User: The target is a DUF985 domain-containing protein.

Target sequence: MKDANYFIEKLDMIAHPEGGYYKEGFISAENITDSDLTTTFEDKRILWTSIYFLLRNGEVSNFHRLKSDEMWYYHSGSPLTIYMITPEGELITEQLGLAIEKGEKPQVLVPKNYIFGSAMNNKGYALVGCMVSPGFEFRDFELFERDTLLNLYPKYKETIEKLTRV

Starting minibinder: NEERMEALRAEILELLLMLFELGTIVNRKEDEIKRLEKEGGGGNKKRIAKLRAEIKEIEEIMEELEEELAEVRAQLQEAKKQ

Modelled complex:
């Protein structure tokens, strides 16, 4: 049976600053400009990018925000919870996994401008695909400090403390 | 050898941390510019110009870091072939 180390080694994955491990996957050969978008990026952007992402037991993907939609696709392992805070300040959770009868979904959309993170439900690992469109650029990324989110959303204290670093 | 590859992976992680931190700063400055532009009025022109200059400096640093990241990734791939 395959474990997290199998994928980390065989896919040549690297530790990710927000938590877990990642491997760059595919990058679109096409570009797009603002005239076709509702978001203003000022420069043309790659149409989409994708990665493998992996969480191990006890690891989290800390709360962050992008200016593009991000699709999450289940690949292997245990299910995980995706936590989202909407622009209106509502905490939403989705279960990424294969037990559809339990409310798990094999793919989940994280809309642009949502603050989001993830954590394992169970022991083991989760290997997933993440696709961002328009494609990822570092200047679209926003990582959140704990105190900032606690000031904005004090009623979600437990979740915020789980998915932020001090 | 394995020690060299481990060092290259650590360097990649350090570069990524720097890029994400700088990206967050740029993102927030861009949002502040948009907020000031929505307010209107000529009183914001100096502040917007200062923010744009700060962003440009940070983006130049990020461009250098992205070039270094690409080089280190290439070195890691080369080391794996040995």
């Amino acid at each position: 049976m395959k474990d997290a180390n199998y994928f980390i080694e065989k896919l040549d994955m690297i530790a990710h600053p927000e938590g877990g491990y990642y491997k760059e996957g595919f990058i679109s050969a096409e570009n797009i400009t603002d005239s076709d978008l509702t978001t203003t990026f000022e420069d043309k952007r790659i149409l989409w990018t994708s990665i493998y992402f992996l969480l191990r037991n006890g690891e989290v993907s800390n709360f962050h925000r992008l200016k593009s939609d991000e699709m999450w696709y289940y690949h292997s392992g245990s299910p995980l919870t995706i936590y989202m805070i909407t622009p209106e300040g509502e905490l939403i959770t989705e279960q990424l996994g294969l037990a559809i009868e339990k409310g798990e979904k094999p793919q989940v959309l994280v809309p642009k401008n949502y603050i989001f993170g993830s954590a394992m439900n169970n022991k083991g690992y989760a290997l997933v695909g993440c696709m961002v469109s328009p494609g990822f650029e570092f200047r679209d990324f926003e990582l959140f400090e704990r105190d900032t989110l606690l000031n904005l959303y004090p009623k979600y204290k437990e979740t915020i403390e789980k998915l932020t670093r001090v | 050898n394995e020690e060299r590859m481990e060092a290259l992976r650590a360097e990649i992680l350090e570069l990524l941390l720097m890029l994400f931190e700088l990206g967050t700063i740029v993102n927030r400055k861009e949002d502040e510019i948009k907020r000031l532009e929505k307010e209107g009025g000529g009183g914001n022109k100096k502040r917007i110009a200062k923010l744009r200059a700060e962003i440009k400096e940070i983006e130049e640093i990020m461009e250098e870091l992205e070039e270094e990241l690409a080089e280190v990734r290439a070195q890691l791939q080369e080391a794996k072939k040995q």

Expert: All structures and shifts in binding here are predictions, not measurements.

User: What does Phe20Trp do in the binder's first helix?

Expert: Phe20 nestles among the target's His16, Pro17, Phe136, Phe138 and Phe141. The change is predicted to be harmful. Tryptophan keeps all these partners except Phe136, and its larger ring probably fits the pocket less well.

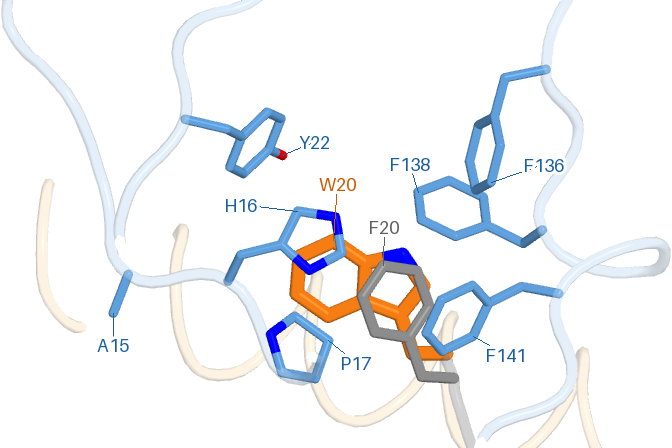
Phe20Trp near target His16, Phe136, Phe138 and Phe141, with the old side chain gray, the new one orange and target residues blue. These views use one predicted model apiece and draw its polar contacts as dashes; the text goes by what most predictions agree on, which may be fewer bonds.

User: What about Met62Glu, in the second helix?

Expert: Met62 rests against the target's Phe138 and Arg139. Predicted affinity falls sharply. The mutant cannot be placed reliably on the target, perhaps because a charged group is poorly tolerated beside the Phe138 ring.

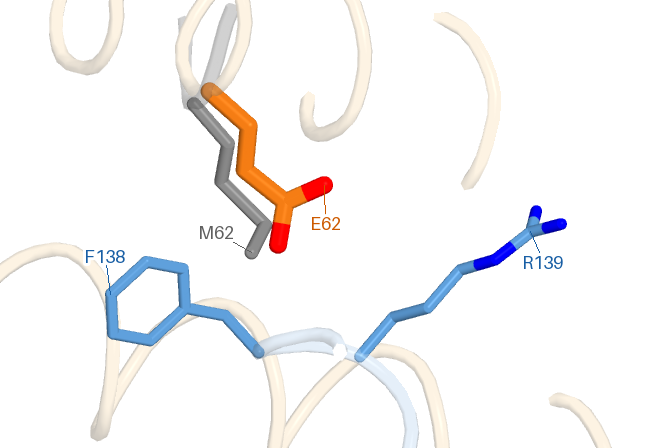
Met62Glu laid onto the incumbent's pose, beside target Phe138 and Arg139.

User: And Glu59Leu, one turn away?

Expert: Glu59 forms a salt bridge with the target's Arg139. This change is predicted to be beneficial, and the mutant becomes the incumbent. Leucine lies against the same arginine, whose hydrocarbon stretch may offer more than an exposed charge pair does.

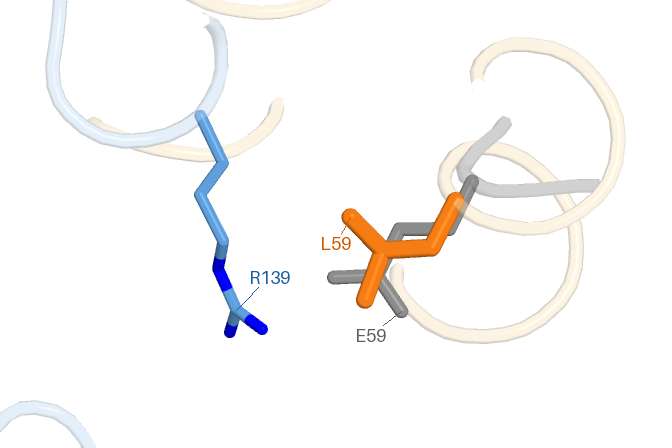
Glu59Leu beside target Arg139.

User: How does Asn27His fare in the first helix?

Expert: Asn27 touches the target's Glu142. Predicted affinity falls, so asparagine stays. Histidine contacts target Asp140 and Glu142 and hydrogen-bonds to the backbone of Arg139 and Asp140, but binder Thr24 loses its backbone bond to target Phe141. Accommodating the ring may cost that neighboring bond.

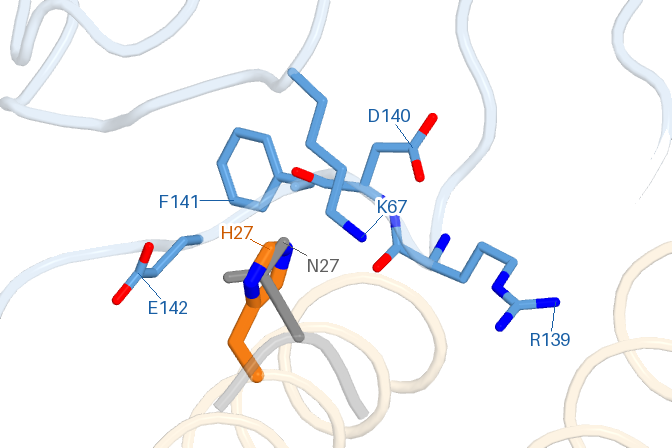
Asn27His near target Arg139, Asp140, Phe141 and Glu142.

User: What happens with Met62Thr?

Expert: Met62 still lies against target Phe138 and Arg139. The change is predicted to be neutral and is not kept. Threonine makes no consistent contact, and packing shifts elsewhere: binder Val26 reaches target Arg139, for example, while binder Leu16 leaves Phe138. Methionine thus seems dispensable, suggesting that glutamate's charge is the problem in the earlier mutant.

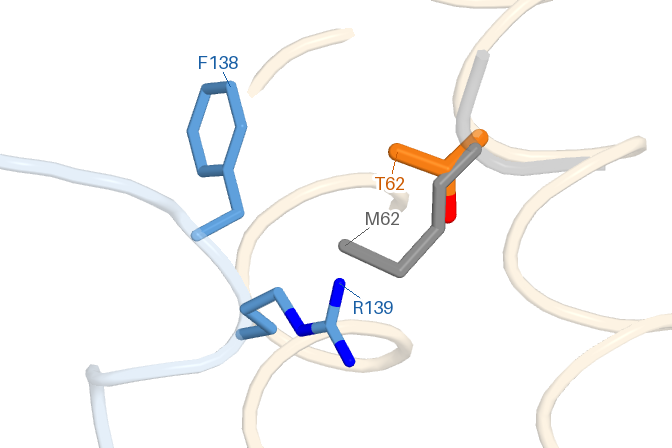
Met62Thr beside target Phe138 and Arg139.

User: And Thr24Val, in the first helix?

Expert: Thr24 makes a backbone-to-backbone hydrogen bond with target Phe141 and also bonds to the backbone of Leu143. Valine is predicted to be highly deleterious. It only grazes those residues, although binder Arg9 gains contact with target Ile14. Valine has threonine's shape without its hydroxyl, so that group probably anchors the helix to this target loop.

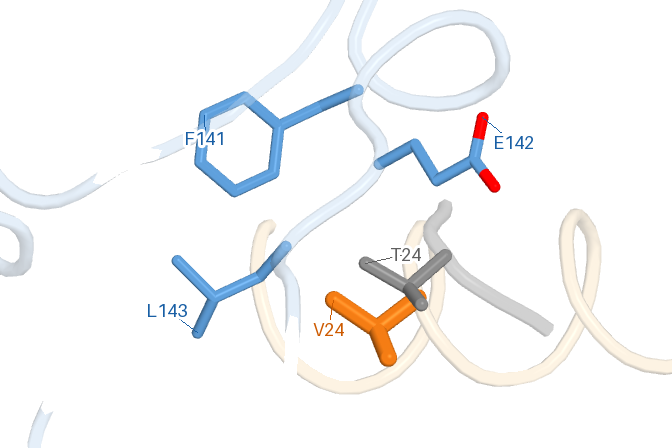
Thr24Val beside target Phe141, Glu142 and Leu143.

User: What about its neighbor, with Gly23Tyr?

Expert: Gly23 only brushes the target's Phe138, Arg139 and Phe141. Predicted affinity falls steeply. The binder adopts a different pose, with tyrosine against target Ile14 and Tyr22 and hydrogen-bonded to the Glu24 backbone. The original pose likely has no room for the ring.

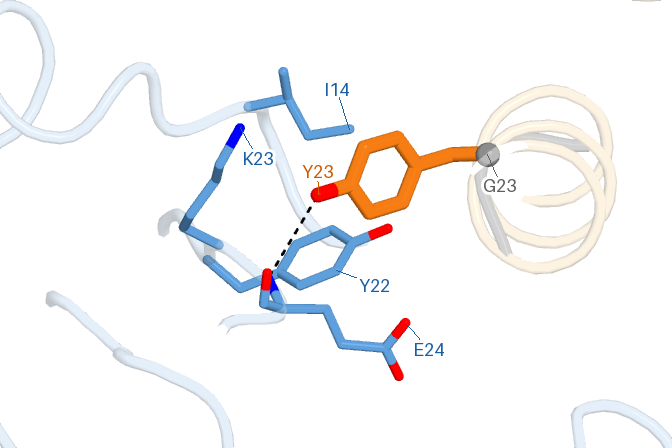
Gly23Tyr near target Ile14, Tyr22 and Glu24, with the old binder laid onto the new pose.

User: And Gly23Trp?

Expert: The same glycine sits lightly against target Phe138, Arg139 and Phe141. Tryptophan is predicted to be very harmful. No dependable pose emerges, again consistent with crowding where the helix approaches the target.

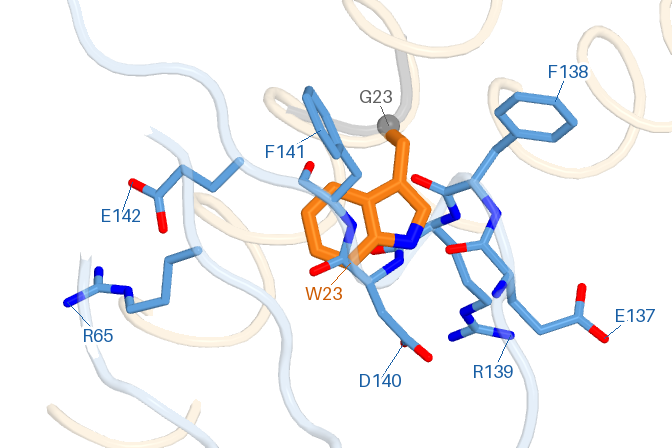
Gly23Trp laid onto the incumbent's pose, near target Phe138, Arg139 and Phe141.

User: What does Leu17Met do?

Expert: Leu17, in the first helix, leans on target Pro17. The change is predicted to be harmless but brings no gain, so leucine stays. Methionine touches the same proline, which apparently accepts either nonpolar chain.

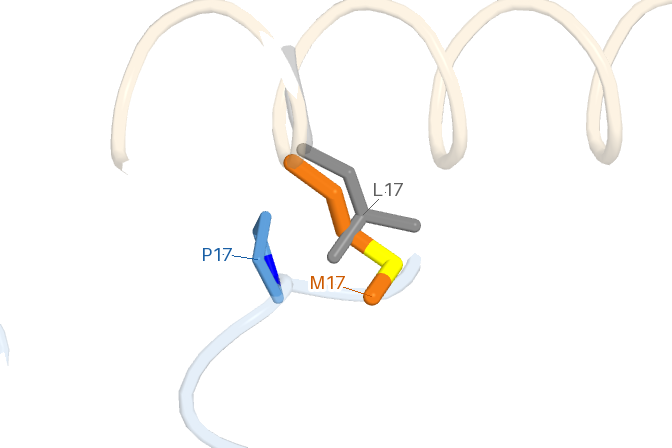
Leu17Met beside target Pro17.

User: How about Gly23Gln?

Expert: Gly23 has only glancing contact with target Phe138, Arg139 and Phe141. There is a large fall in predicted affinity, and the mutant has no reliable pose. Even a flexible polar chain seems too big, so glycine's value probably lies in taking up so little space.

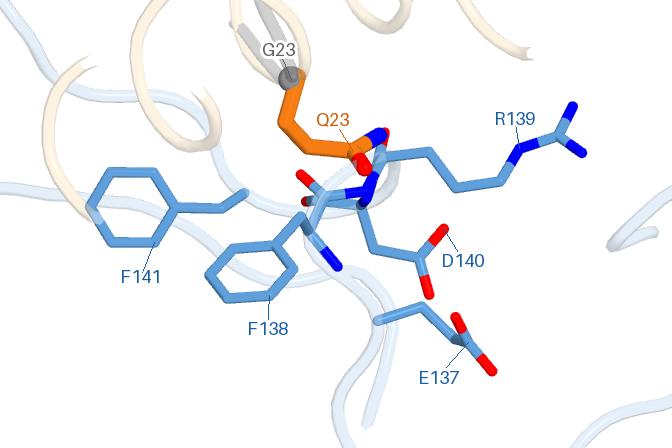
Gly23Gln laid onto the incumbent's pose, near target Phe138, Arg139 and Phe141.

User: And Leu13Asn, earlier in the first helix?

Expert: Leu13 contacts the target's Ala15 and Pro17. Predicted affinity rises, making this mutant the incumbent. Asparagine only skims target Ile14 and Ala15, and binder Lys80 loses its packing against target Asp12. These contacts do not explain the gain.

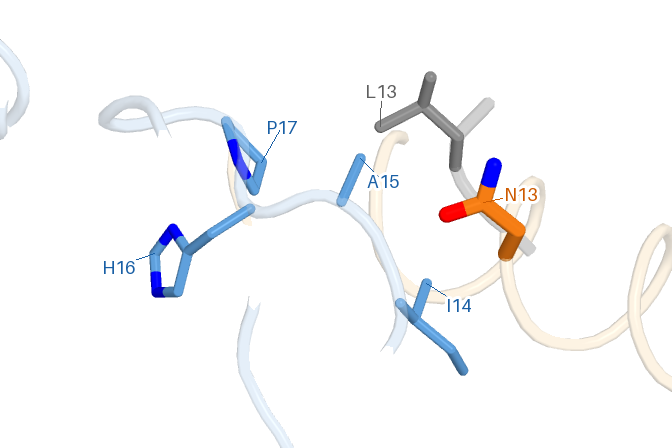
Leu13Asn near target Ile14, Ala15 and Pro17.

User: What does Asn27His do in this background?

Expert: Asn27 now hydrogen-bonds to the backbone of target Arg139 and Phe141, besides touching Glu142. The change is predicted to be strongly deleterious. Histidine meets Asp140 and Glu142 without making those bonds, and binder Asp31 loses a salt bridge to target Arg65. The penalty may be larger here because asparagine has more bonds to lose.

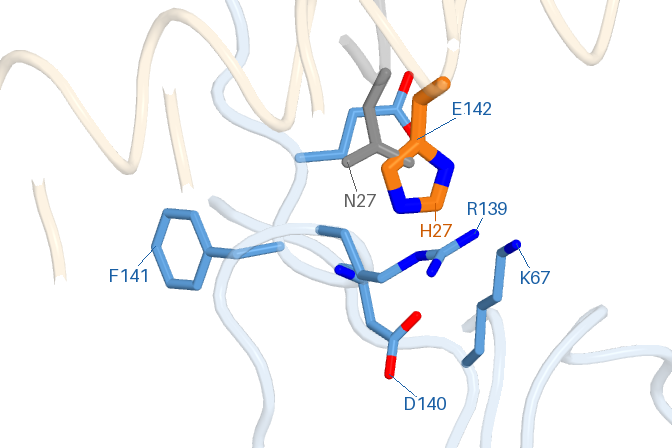
Asn27His beside target Arg139, Asp140, Phe141 and Glu142.

User: What about Phe20Met?

Expert: Phe20 retains its contacts with target His16, Pro17, Phe136, Phe138 and Phe141. Predicted affinity is about the same, and phenylalanine stays. Methionine gives up Pro17 and Phe136 but adds Glu18. A flexible hydrophobic chain seems sufficient, which points to bulk, rather than the missing Phe136 contact, as tryptophan's drawback.

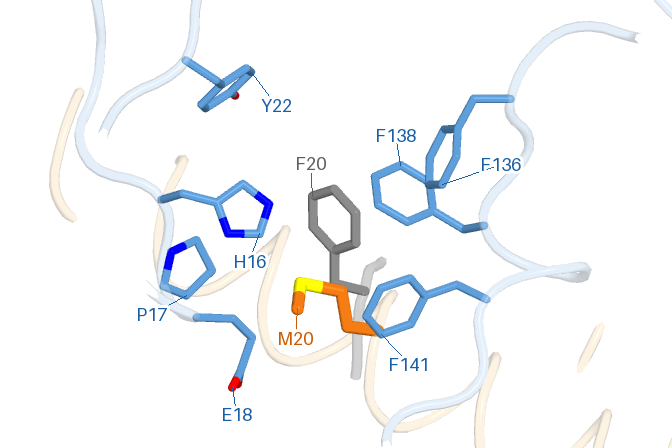
Phe20Met among target His16, Glu18, Phe138 and Phe141.

User: And Asn27Gln?

Expert: Asn27 holds the backbone of target Arg139 and Phe141 and lies beside Glu142. Glutamine is predicted to be very harmful. The binder shifts to another pose, where glutamine touches target Ile14 and Lys23 and bonds to the backbone of Tyr22 and Glu24. One extra methylene probably puts the amide out of register with its original partners.

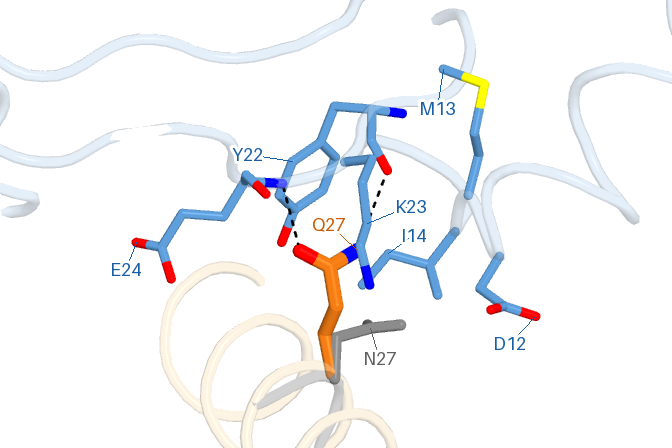
Asn27Gln near target Ile14, Tyr22, Lys23 and Glu24, with the old binder laid onto the new pose.

User: How does Leu16Val fare?

Expert: Leu16, in the first helix, sits against target Tyr22 and Phe138. The change is predicted to be helpful and joins the incumbent. Valine keeps Tyr22 and trades Phe138 for Ile14, so its shorter branched chain may better suit the nonpolar surface of these target strands.

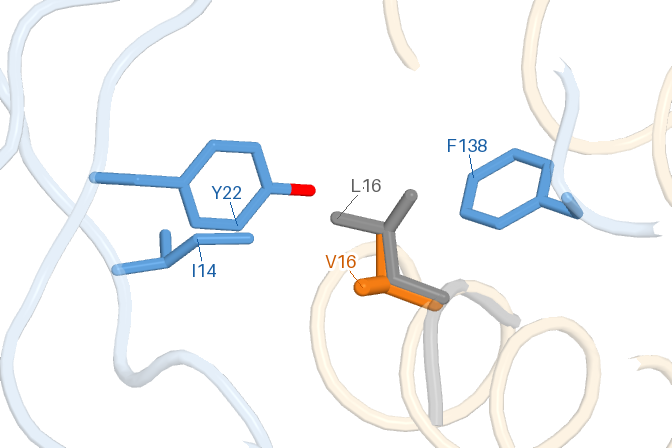
Leu16Val among target Ile14, Tyr22 and Phe138.

User: What about Glu30Asn, farther along that helix?

Expert: Glu30 forms a salt bridge with target Lys67. The change is predicted to be neutral, so the incumbent stands. Asparagine has no lasting target contact, suggesting that this charge pair contributes little.

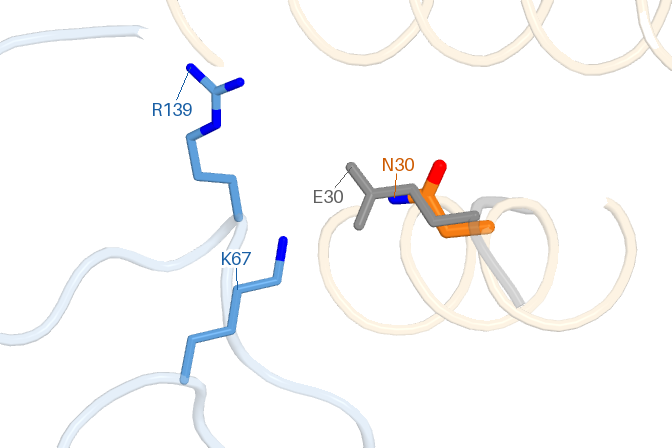
Glu30Asn near target Lys67 and Arg139.

User: Which design is best overall?

Expert: The incumbent, carrying Leu13Asn, Leu16Val and Glu59Leu, is predicted to bind far better than the start, and its interface is modelled with confidence.

Final sequence: NEERMEALRAEINELVLMLFELGTIVNRKEDEIKRLEKEGGGGNKKRIAKLRAEIKEILEIMEELEEELAEVRAQLQEAKKQ

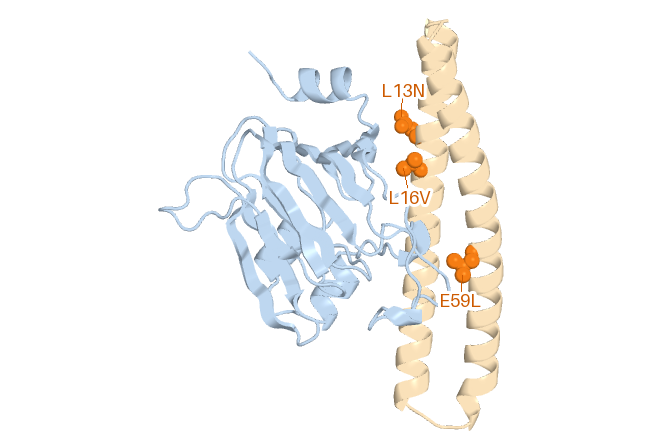
The final complex, with the target pale blue, the binder pale orange and the side chains changed by Leu13Asn, Leu16Val and Glu59Leu as orange spheres.

User: What does this target want from a binder?

Expert: The predictions favor a helix that lies close along the target's Phe138 to Leu143 stretch. On the binder, Gly23 appears to allow that approach, while Thr24 and Asn27 supply short polar groups that bond to the target backbone. Beside them, position 20 suits phenylalanine or methionine against target His16, Phe138 and Phe141.

Around this core, they favor valine at binder position 16 against target Ile14 and Tyr22, leucine at 59 against target Arg139, and, for unclear reasons, asparagine at 13. The binder tolerates methionine at 17, asparagine at 30 and threonine at 62.

The changes to avoid, by these predictions, are adding a large side chain at 23, removing the hydroxyl at 24, replacing asparagine with histidine or glutamine at 27, and placing tryptophan at 20 or glutamate at 62.